Designing an antibody Fv against a ComEA family protein

The target is a ComEA family DNA-binding protein from Nonomuraea, possibly a single domain of it. All structures and binding effects described here are computed estimates that have not been tested by experiment.

Target sequence: MVAAAPAVLDLNTATPEQLEELPGVGEVLAARIAEFRTTHGGFRSVEQLREVSGIGDRKYAELKDKVRV

Starting design: VH: EVQLVESGGGLVQPGGSLRLSCAASGYTIYDPAIHWVRQAPGKGLEWVGYNLLDPDTANYNEKFKGRFTISSDKSKNTAYLQMNSLRAEDTAVYYCSRFNLAYNDAYWGQGTLVTVSS VL: DIQMTQSPSSLSASVGDRVTITCRASQAVIYLLAWYQQKPGKAPKLLIYSASKLLTGVPSRFSGSGSGTDFTLTISSLQPEDFATYYCQELYYIPYTFGQGTKVEIK

Modelled complex:
């Protein structure tokens, strides 16, 4: 049985597996999101996803309504 | 100069409670996550958990879930580790740390010793 | 929880030696691996994060490499002040697990 992800993921508590369930987020991008979280002391806003390498305008638009802080 | 100073350690009996403080000074611009890490005497490091503090979002090592809580008081620029139902194996030096590497900000306190003994 | 295994548990080396410490994760942590130095009676000090990124102010004789499950800390020319215990920590899966440590002694 696979644990269900929340409908809107908390960027600061999401597991790598939960991050990989997001559209367009594979193993490498999930790692970059996790790296940002640990090196920047967490996400303070959803917009900070734009600071993650590999998340440009198009991908941000796909993700912004599926995550929260 | 950024400093983190832990306090509140001491001797406590098994089953008791203790609140550790992590007082921060020299930074008021950031609000980075606070991590707690412990080290039993003569042993290695063990991660306890973190809290972003603002927002109040925490993750804990499941080993401590239900017994340990990380919180803060912004007016005192201080984070806390509340420890309940303490056991002998909780004896350790407890460190708080914070870092935000975008701002070249990687600091640890000096540690505070908690001894759980009859 | 993942297991982080460091090798060796201890080593002795001379000033000027190249020292290599390894860290192995029980499952892949991609590149989210940090290295710390701890001297007796002191708090740990971050040296390297994200496997290979050197923290500003850390001497360039320290370097990190690896990905997936196998990681290495290298000290290219050991100095007297490098006597310490070194720990790796993965930062990919909660709980963020430390290795058991490697004590480096100077001959």
């Amino acid at each position: 049985m696979v644990a269900a992800a929340p409908a809107v993921l908390d960027l600061n508590t999401a597991t790598p597996e939960q991050l990989e369930e997001l559209p367009g987020v594979g193993e490498v991008l999930a790692a970059r999101i996790a790296e940002f979280r640990t090196t920047h002391g967490g996400f303070r806003s959803v917009e900070q996803l734009r600071e993650v390498s590999g998340i440009g305008d198009r991908k941000y638009a796909e993700l912004k309504d599926k995550v929260r802080v | 100069e950024v400093q983190l100073v832990e306090s509140g350690g001491g001797l406590v009996q098994p089953g008791g409670s203790l609140r550790l403080s992590c007082a921060a000074s020299g930074y008021t611009i950031y609000d980075p996550a606070i991590h707690w890490v412990r080290q039993a005497p003569g042993k290695g490091l063990e991660w306890v958990g973190y809290n972003l503090l603002d927002p109040d979002t925490a993750n804990y090592n499941e080993k401590f879930k239900g017994r340990f809580t990380i919180s803060s008081d912004k007016s005192k620029n201080t984070a806390y580790l509340q420890m309940n139902s303490l056991r002998a194996e909780d004896t350790a030096v407890y460190y708080c740390s914070r870092f935000n590497l975008a701002y070249n900000d990687a600091y640890w306190g000096q540690g505070t010793l908690v001894t759980v003994s009859s | 929880d993942i297991q982080m295994t460091q090798s060796p548990s201890s080593l002795s080396a001379s000033v000027g030696d190249r020292v290599t410490i390894t860290c192995r994760a029980s499952q892949a942590v991609i590149y989210l691996l940090a290295w710390y130095q701890q001297k007796p009676g002191k708090a740990p000090k971050l040296l390297i994060y994200s496997a290979s990124k050197l923290l500003t102010g850390v001497p360039s004789r320290f370097s990190g490499s690896g990905s997936g499950t196998d990681f290495t800390l290298t000290i290219s020319s050991l100095q007297p002040e490098d006597f310490a215990t070194y720990y790796c920590q993965e930062l990919y899966y909660i709980p963020y697990t430390f290795g058991q440590g490697t004590k480096v002694e100077i001959k």

Binder residues carry H: for the heavy chain or L: for the light chain, and target residues have no prefix. Numbering is sequential along each chain.

In the starting design, the light chain lies along the target helix bearing Glu27, Ala31 and Ala34, with L:Tyr31, L:Ser50 and L:Lys53 gathered around Glu35. CDR-H3 covers the end of that helix at Thr39 and His40. CDR-H1 follows the next loop from Gly41 to Arg44, while CDR-H2 reaches Asn12 and Thr13.

1. If you make H:Asn59→Arg + H:Leu101→Val + L:Tyr49→Glu + L:Tyr92→Arg, predicted binding falls sharply from that of the starting design. No reliable complex emerges, so the new contacts are unknown. H:Leu101 and L:Tyr49 originally rest against Thr39, and L:Tyr92 covers Pro16, Ala31 and Ala34. Replacing both rings with charged groups plausibly spoils this largely nonpolar packing.

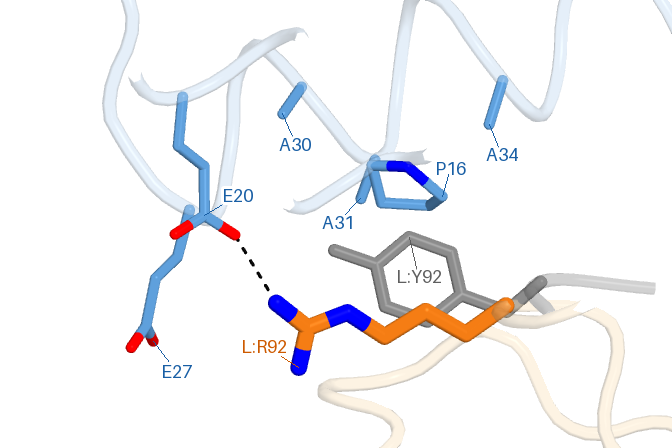
L:Tyr92→Arg near Pro16, Ala31 and Ala34, with the old side chain gray, the new one orange and target residues blue. These views use one predicted model apiece and draw its polar contacts as dashes; some don't hold up in repeat predictions, and the text doesn't count them.

2. Under the H:Asp31→Ser + H:Leu52→Phe + L:Lys53→Thr + L:Tyr93→Lys variant, interaction with the target is predicted to be disfavored. The phenylalanine in CDR-H2 adds contact with Gly41, but the backbone hydrogen bonds from H:Asp31 and H:Asp54 to Arg44 disappear. So do the salt bridge to Glu35 and the ring against Pro16. These scattered losses probably outweigh the gain, and the starting design stays.

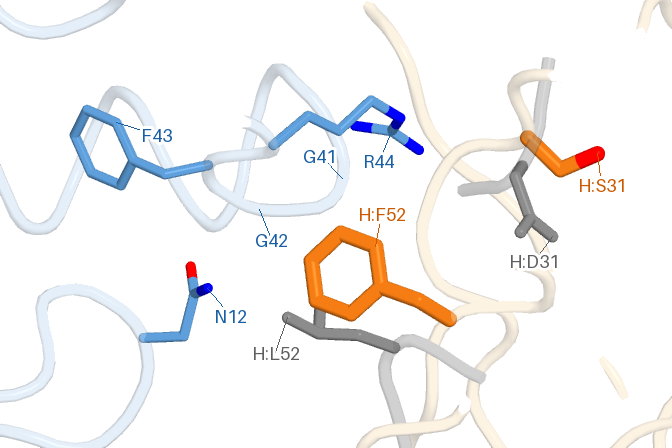
H:Leu52→Phe and H:Asp31→Ser beside Asn12, Gly41, Gly42 and Arg44.

3. The predicted effect of H:Phe99→Gln + L:Tyr31→Trp is an improvement. In CDR-H3, a phenylalanine that only grazes the target gives way to an amide that hydrogen-bonds to the Thr38 backbone. This suits the end of a helix, where carbonyl groups often lack partners. In CDR-L1, tryptophan keeps the hydrogen bond to Glu35 and spreads its larger ring over Val28 and Arg32 as well as Ala31. Either swap may be responsible, and both are carried forward in the best design so far.

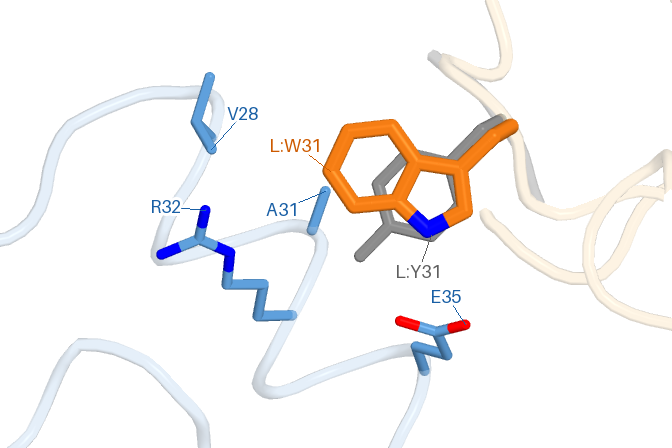
L:Tyr31→Trp with Val28, Ala31, Arg32 and Glu35.

4. If you make H:Tyr30→Gly + H:Leu52→Phe, modeled binding drops steeply, so neither swap is kept. Glycine loses the backbone hydrogen bond to Arg44, perhaps because it loosens CDR-H1. Phenylalanine gains Gly41 and Phe43 but gives up Arg44, and H:Gln99 lets go of Thr38. Both designs containing H:Phe52 fare worse, which hints that the ring crowds this loop, although neither isolates it.

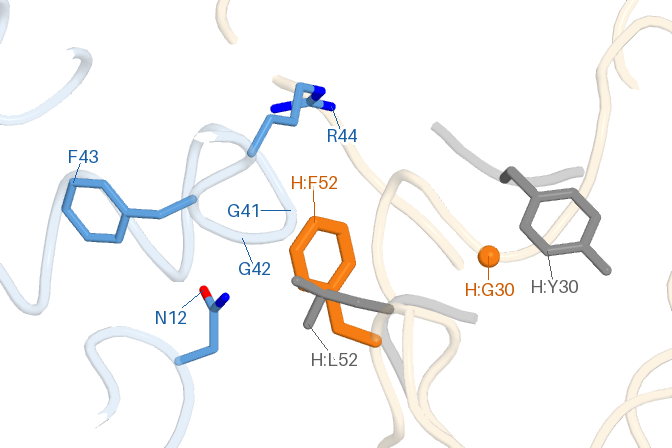
H:Leu52→Phe and H:Tyr30→Gly beside Asn12 and the Gly41 to Arg44 loop.

5. Under the H:Tyr30→Arg + L:Ser50→Asp + L:Leu91→Val + L:Tyr96→Gly variant, interaction is expected to be strongly disfavored. The model finds no convincing placement, and the design is dropped. Aspartate puts a negative charge where serine hydrogen-bonds to Glu35, and arginine brings a positive one near Arg44. Repulsion is a reasonable suspect, as is trimming the two CDR-L3 side chains that cradle Thr38.

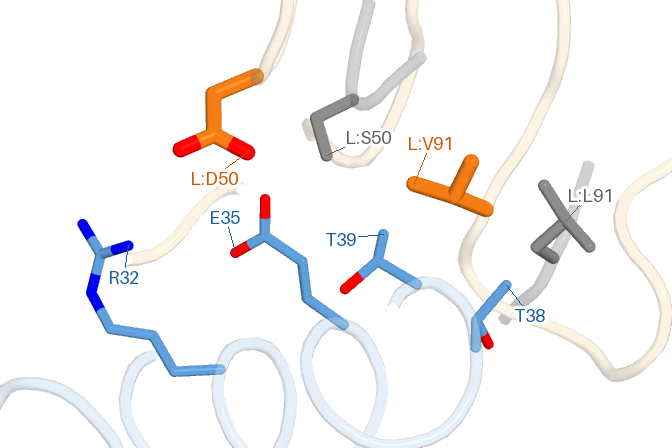
L:Ser50→Asp and L:Leu91→Val near Glu35, Thr38 and Thr39.

6. The computed effect of H:Pro32→Val + H:Leu52→Ile + H:Ala102→Val + L:Tyr49→Trp, judged against the best design so far, is a large reduction. The valines preserve contact with Gly41 and His40, and tryptophan still meets Thr39. Isoleucine, however, retains only Asn12, losing Gly42 and Arg44. Thr38 also slips away from H:Gln99, L:Leu91 and L:Tyr96, suggesting that the altered shapes unseat the center of the interface. The swaps are discarded.

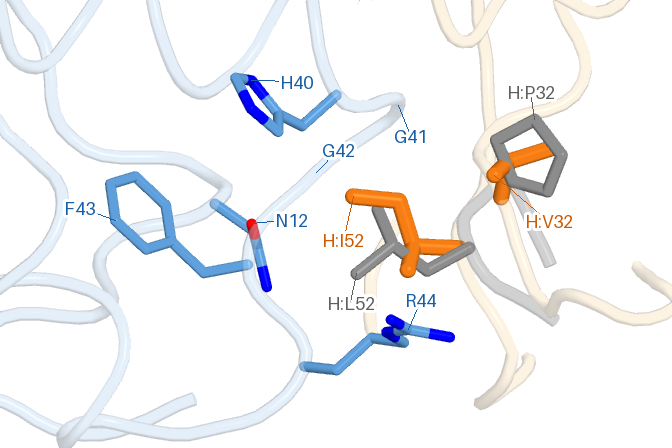
H:Leu52→Ile and H:Pro32→Val with Asn12, Gly41, Gly42 and Arg44.

7. If you make H:Asp31→Gln + H:Ala33→Trp + H:Thr57→His + L:Ser50→Asn, predicted binding goes down substantially. Tryptophan reaches Arg37 and Thr38, but the backbone hydrogen bond between H:33 and Gly41 is lost, as is the H:Gln99 bond to Thr38. The rigid ring may be too bulky here. Glutamine also trades the salt bridge that H:Asp31 now makes with Arg44 for a backbone bond, while asparagine still bonds to Glu35. Nothing is carried forward.

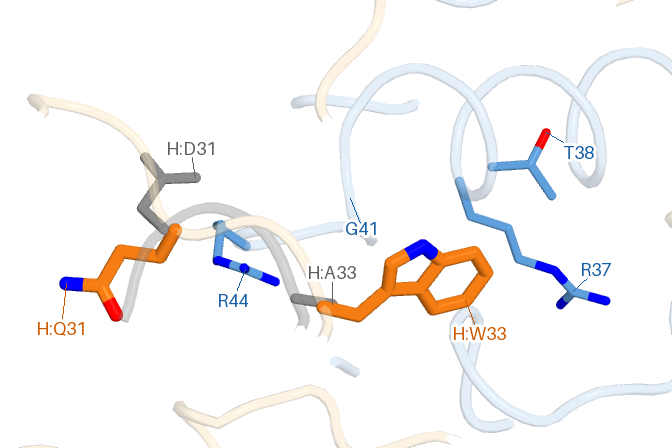
H:Ala33→Trp and H:Asp31→Gln with Arg37, Thr38, Gly41 and Arg44.

8. Under the H:Asp31→Ser + H:Ala33→Met + H:Ala102→Pro + L:Ile30→Tyr variant, interaction is predicted to be favored. Methionine reaches Arg37 while preserving the backbone bond to Gly41, plausibly because it can bend where tryptophan cannot. H:Gln99 gains its own backbone bond to Gly41. The new tyrosine hydrogen-bonds to Glu27, and proline stays against His40, perhaps stiffening CDR-H3. The gain comes despite serine giving up the Arg44 salt bridge. All four swaps enter the best design so far, with their separate contributions unresolved.

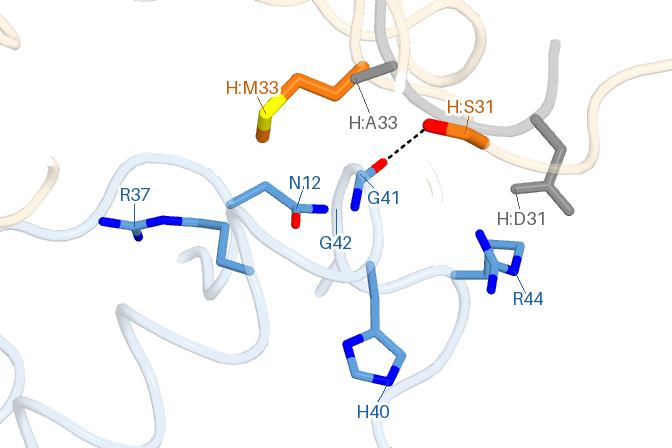
H:Ala33→Met and H:Asp31→Ser with Arg37, Gly41 and Arg44.

9. The expected effect of H:Tyr30→Trp + H:Tyr50→Phe + H:Asn100→Val + L:Tyr92→Phe is a reduction in binding. L:Phe92 adds contact with Ala34, and valine maintains contact with His40. Without its hydroxyl, however, H:50 cannot bond to the Asn12 backbone. The bonds from H:30 to Arg44 and from H:Gln99 to Thr38 also go. Extra nonpolar contact seems a poor exchange for these links, and the design is set aside.

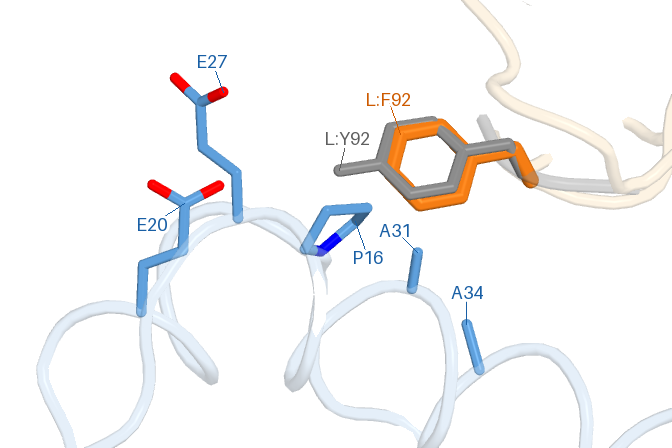
L:Tyr92→Phe near Pro16, Ala31 and Ala34.

10. If you make H:Pro55→Leu + H:Asn59→Arg + L:Tyr30→Gly + L:Trp31→Tyr, computed binding goes down. Leucine keeps contact with Val69, arginine forms hydrogen bonds to Thr13, and L:Tyr93 picks up Glu17. Meanwhile, the smaller CDR-L1 residues abandon Glu27 and Arg32, and Ala31 loses much of its cover. Covering this helix face appears to matter more than the new bonds at the edge. The best design so far stands.

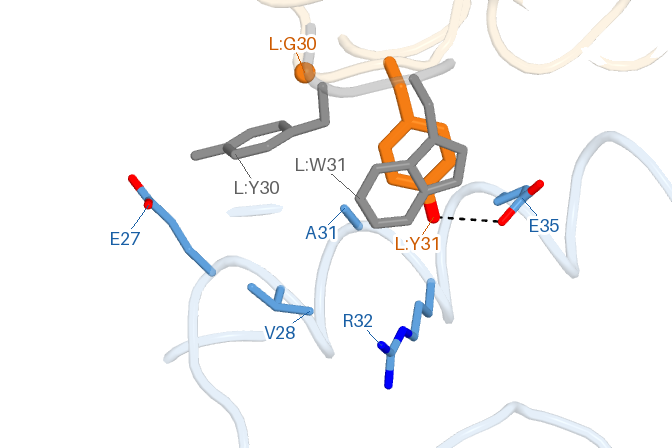
L:Trp31→Tyr and L:Tyr30→Gly along Glu27, Ala31, Arg32 and Glu35.

11. Under the H:Pro32→Gly + L:Tyr30→Phe + L:Leu32→Ile + L:Lys53→Thr variant, predicted interaction is essentially unaffected, so the swaps are not adopted. Phenylalanine still covers Glu27 and Ala31 without a hydrogen bond, and isoleucine keeps Ala31 and Glu35. Glycine loosens its contact with Gly41, and the Glu35 salt bridge vanishes. New contacts from H:Leu52 and H:Asp54 to Arg44 may compensate. Neither the L:30 hydroxyl nor the L:53 charge looks indispensable.

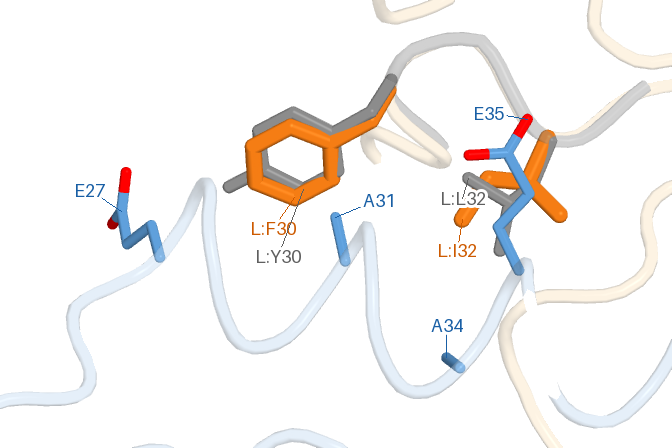
L:Leu32→Ile and L:Tyr30→Phe with Glu27, Ala31, Ala34 and Glu35.

12. The modeled effect of H:Tyr30→Met + H:Thr57→Ser + H:Ala58→Glu + H:Leu101→Gly is a reduction. Methionine preserves the backbone bond to Arg44, and both CDR-H2 positions remain marginal. Glycine keeps the backbone bond to Thr39 but has no side chain to lay against it. H:Gln99 loses both its hydrogen bonds and H:Asn100 leaves His40, as might happen if CDR-H3 became too flexible. The design is not retained.

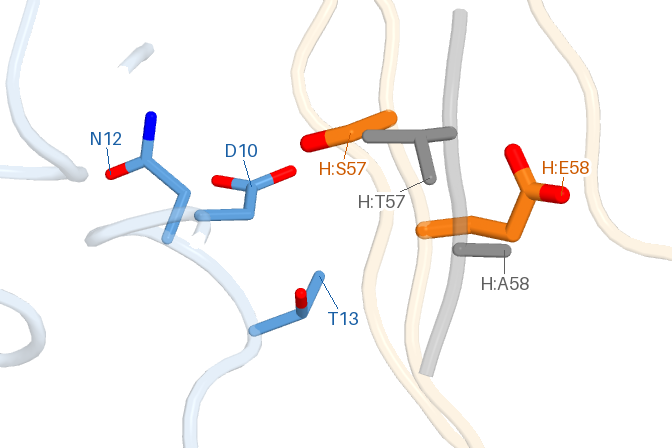
H:Thr57→Ser and H:Ala58→Glu near Asp10, Asn12 and Thr13.

13. If you make H:Asn100→Pro + H:Pro102→Asn + L:Ser50→Leu + L:Leu91→Ile, binding is expected to weaken. Both altered CDR-H3 positions withdraw from His40, although H:Leu101 now meets it. H:Met33 and H:Gln99 lose their hydrogen bonds, suggesting that moving the proline reshapes the loop. Leucine touches Glu35 but cannot bond to it as serine does, and isoleucine only skims Thr38. These swaps are left behind.

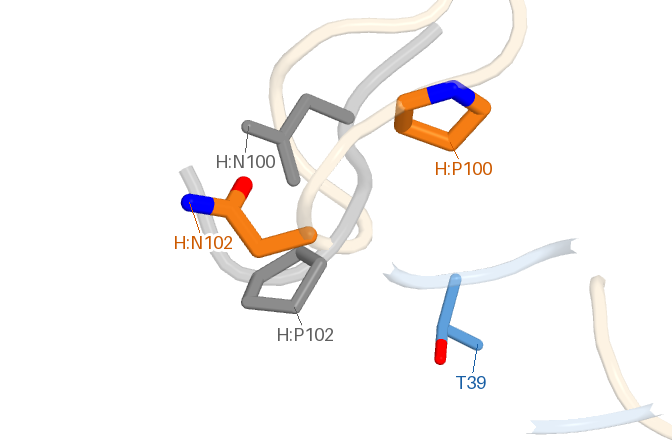
H:Asn100→Pro and H:Pro102→Asn near Thr39, with the old binder laid onto the new pose.

14. Under the H:Tyr30→Trp + H:Met33→Ala + H:Leu101→Ile + L:Leu32→Asp variant, modeled interaction is heavily disfavored, and the design is rejected. None of the four positions holds a lasting contact, whereas they previously engaged Arg44, Gly41, Thr39 and the helix face. Aspartate is a likely contributor, since it puts a charge against Ala31 and Ala34 and beside the like-charged Glu35. Losses this widespread cannot be assigned to one swap.

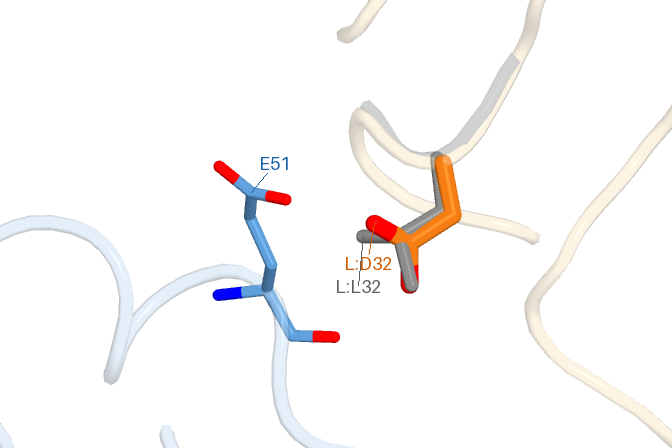
L:Leu32→Asp with target Glu51, the old binder laid onto the new pose.

15. The predicted effect of H:Tyr30→Glu + H:Pro32→Met + L:Tyr30→Arg + L:Trp31→His is neutral. Arginine forms a salt bridge with Glu27 and lies across Val28 and Ala31, perhaps offsetting the smaller histidine, which retains only Glu35. Glutamate keeps the backbone bond to Arg44. Methionine holds Gly41 but leaves Arg44, which gains bonds from H:Ser31 and H:Leu52. With no clear advantage, the best design so far remains.

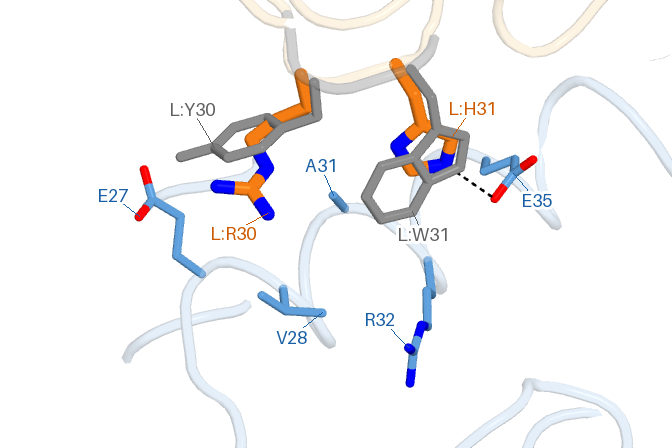
L:Trp31→His and L:Tyr30→Arg with Glu27, Val28, Ala31 and Glu35.

16. If you make H:Pro55→Val + H:Ala58→Thr, computed binding stays about the same. Valine loses the contact that proline makes with Val69, and threonine, like alanine, only brushes Thr13. This edge of CDR-H2 apparently contributes little, and neither swap is taken up.

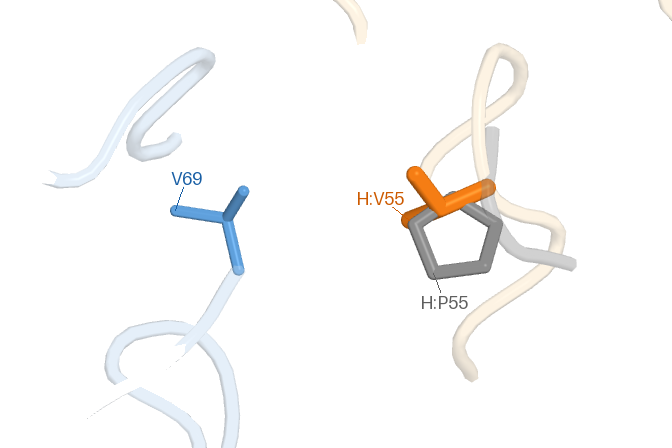
H:Pro55→Val near Val69.

17. Under the H:Tyr50→Arg + L:Leu32→Arg + L:Tyr92→Pro + L:Tyr93→Ile variant, interaction is predicted to be severely disfavored. No dependable complex is obtained, and the design is discarded. The swaps remove the tyrosine that bonds to Asn12, put a long charged residue at the Ala31 and Ala34 patch, and take the ring away from Pro16. Any of these could be damaging, whereas L:Tyr93 has little contact to lose.

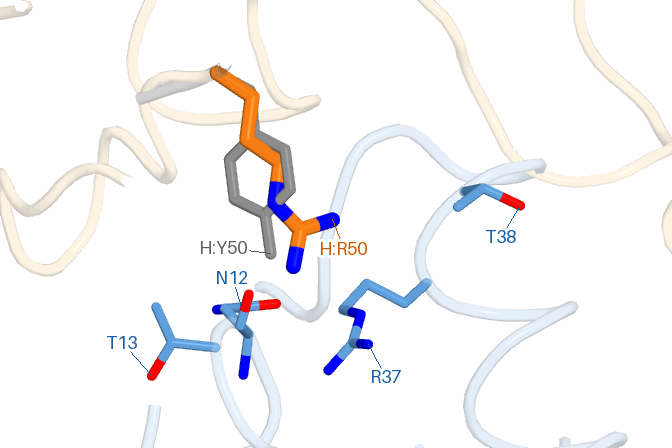
H:Tyr50→Arg near Asn12, Thr13, Arg37 and Thr38, with the variant laid onto the earlier design's pose.

The best design overall is design 8, which combines its four swaps with the two from design 3. It is predicted to bind far better than the starting design, with a confidently modeled interface.

Final design: VH: EVQLVESGGGLVQPGGSLRLSCAASGYTIYSPMIHWVRQAPGKGLEWVGYNLLDPDTANYNEKFKGRFTISSDKSKNTAYLQMNSLRAEDTAVYYCSRQNLPYNDAYWGQGTLVTVSS VL: DIQMTQSPSSLSASVGDRVTITCRASQAVYWLLAWYQQKPGKAPKLLIYSASKLLTGVPSRFSGSGSGTDFTLTISSLQPEDFATYYCQELYYIPYTFGQGTKVEIK

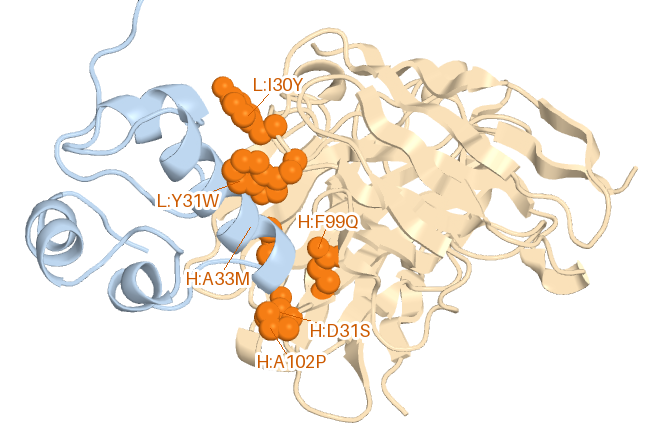
The whole final complex, with the target pale blue, the binder pale orange and side chains that differ from the start shown as orange spheres.

Because the swaps come in groups, the preferences at individual positions are inferences. The predictions favor a binder that hydrogen-bonds to the exposed backbone from Thr38 to Gly41. Glutamine at H:99 suits this site, and every design seen to lose its bond to Thr38 fares worse. Flexible methionine at H:33 and leucine at H:101 combine backbone bonds with side-chain packing. H:Asn100 and H:Pro102 meet His40, L:Leu91 and L:Tyr96 enclose Thr38, and the H:Tyr50 hydroxyl holds Asn12.

Along the helix, the predictions favor a large residue at L:30, either aromatic or arginine, and a hydrogen-bonding ring such as tryptophan at L:31. They also favor an aliphatic side chain at L:32, a neutral hydrogen-bond donor at L:50 facing Glu35, and an aromatic ring at L:92 over Pro16. The contact with Val69 and the L:53 salt bridge appear more negotiable.

The changes to avoid, on these predictions, are charges at L:32 or L:92, acids facing Glu35, bulky rings at H:33 or H:52, glycine at H:30, L:30 or H:101, and relocation of the CDR-H3 proline.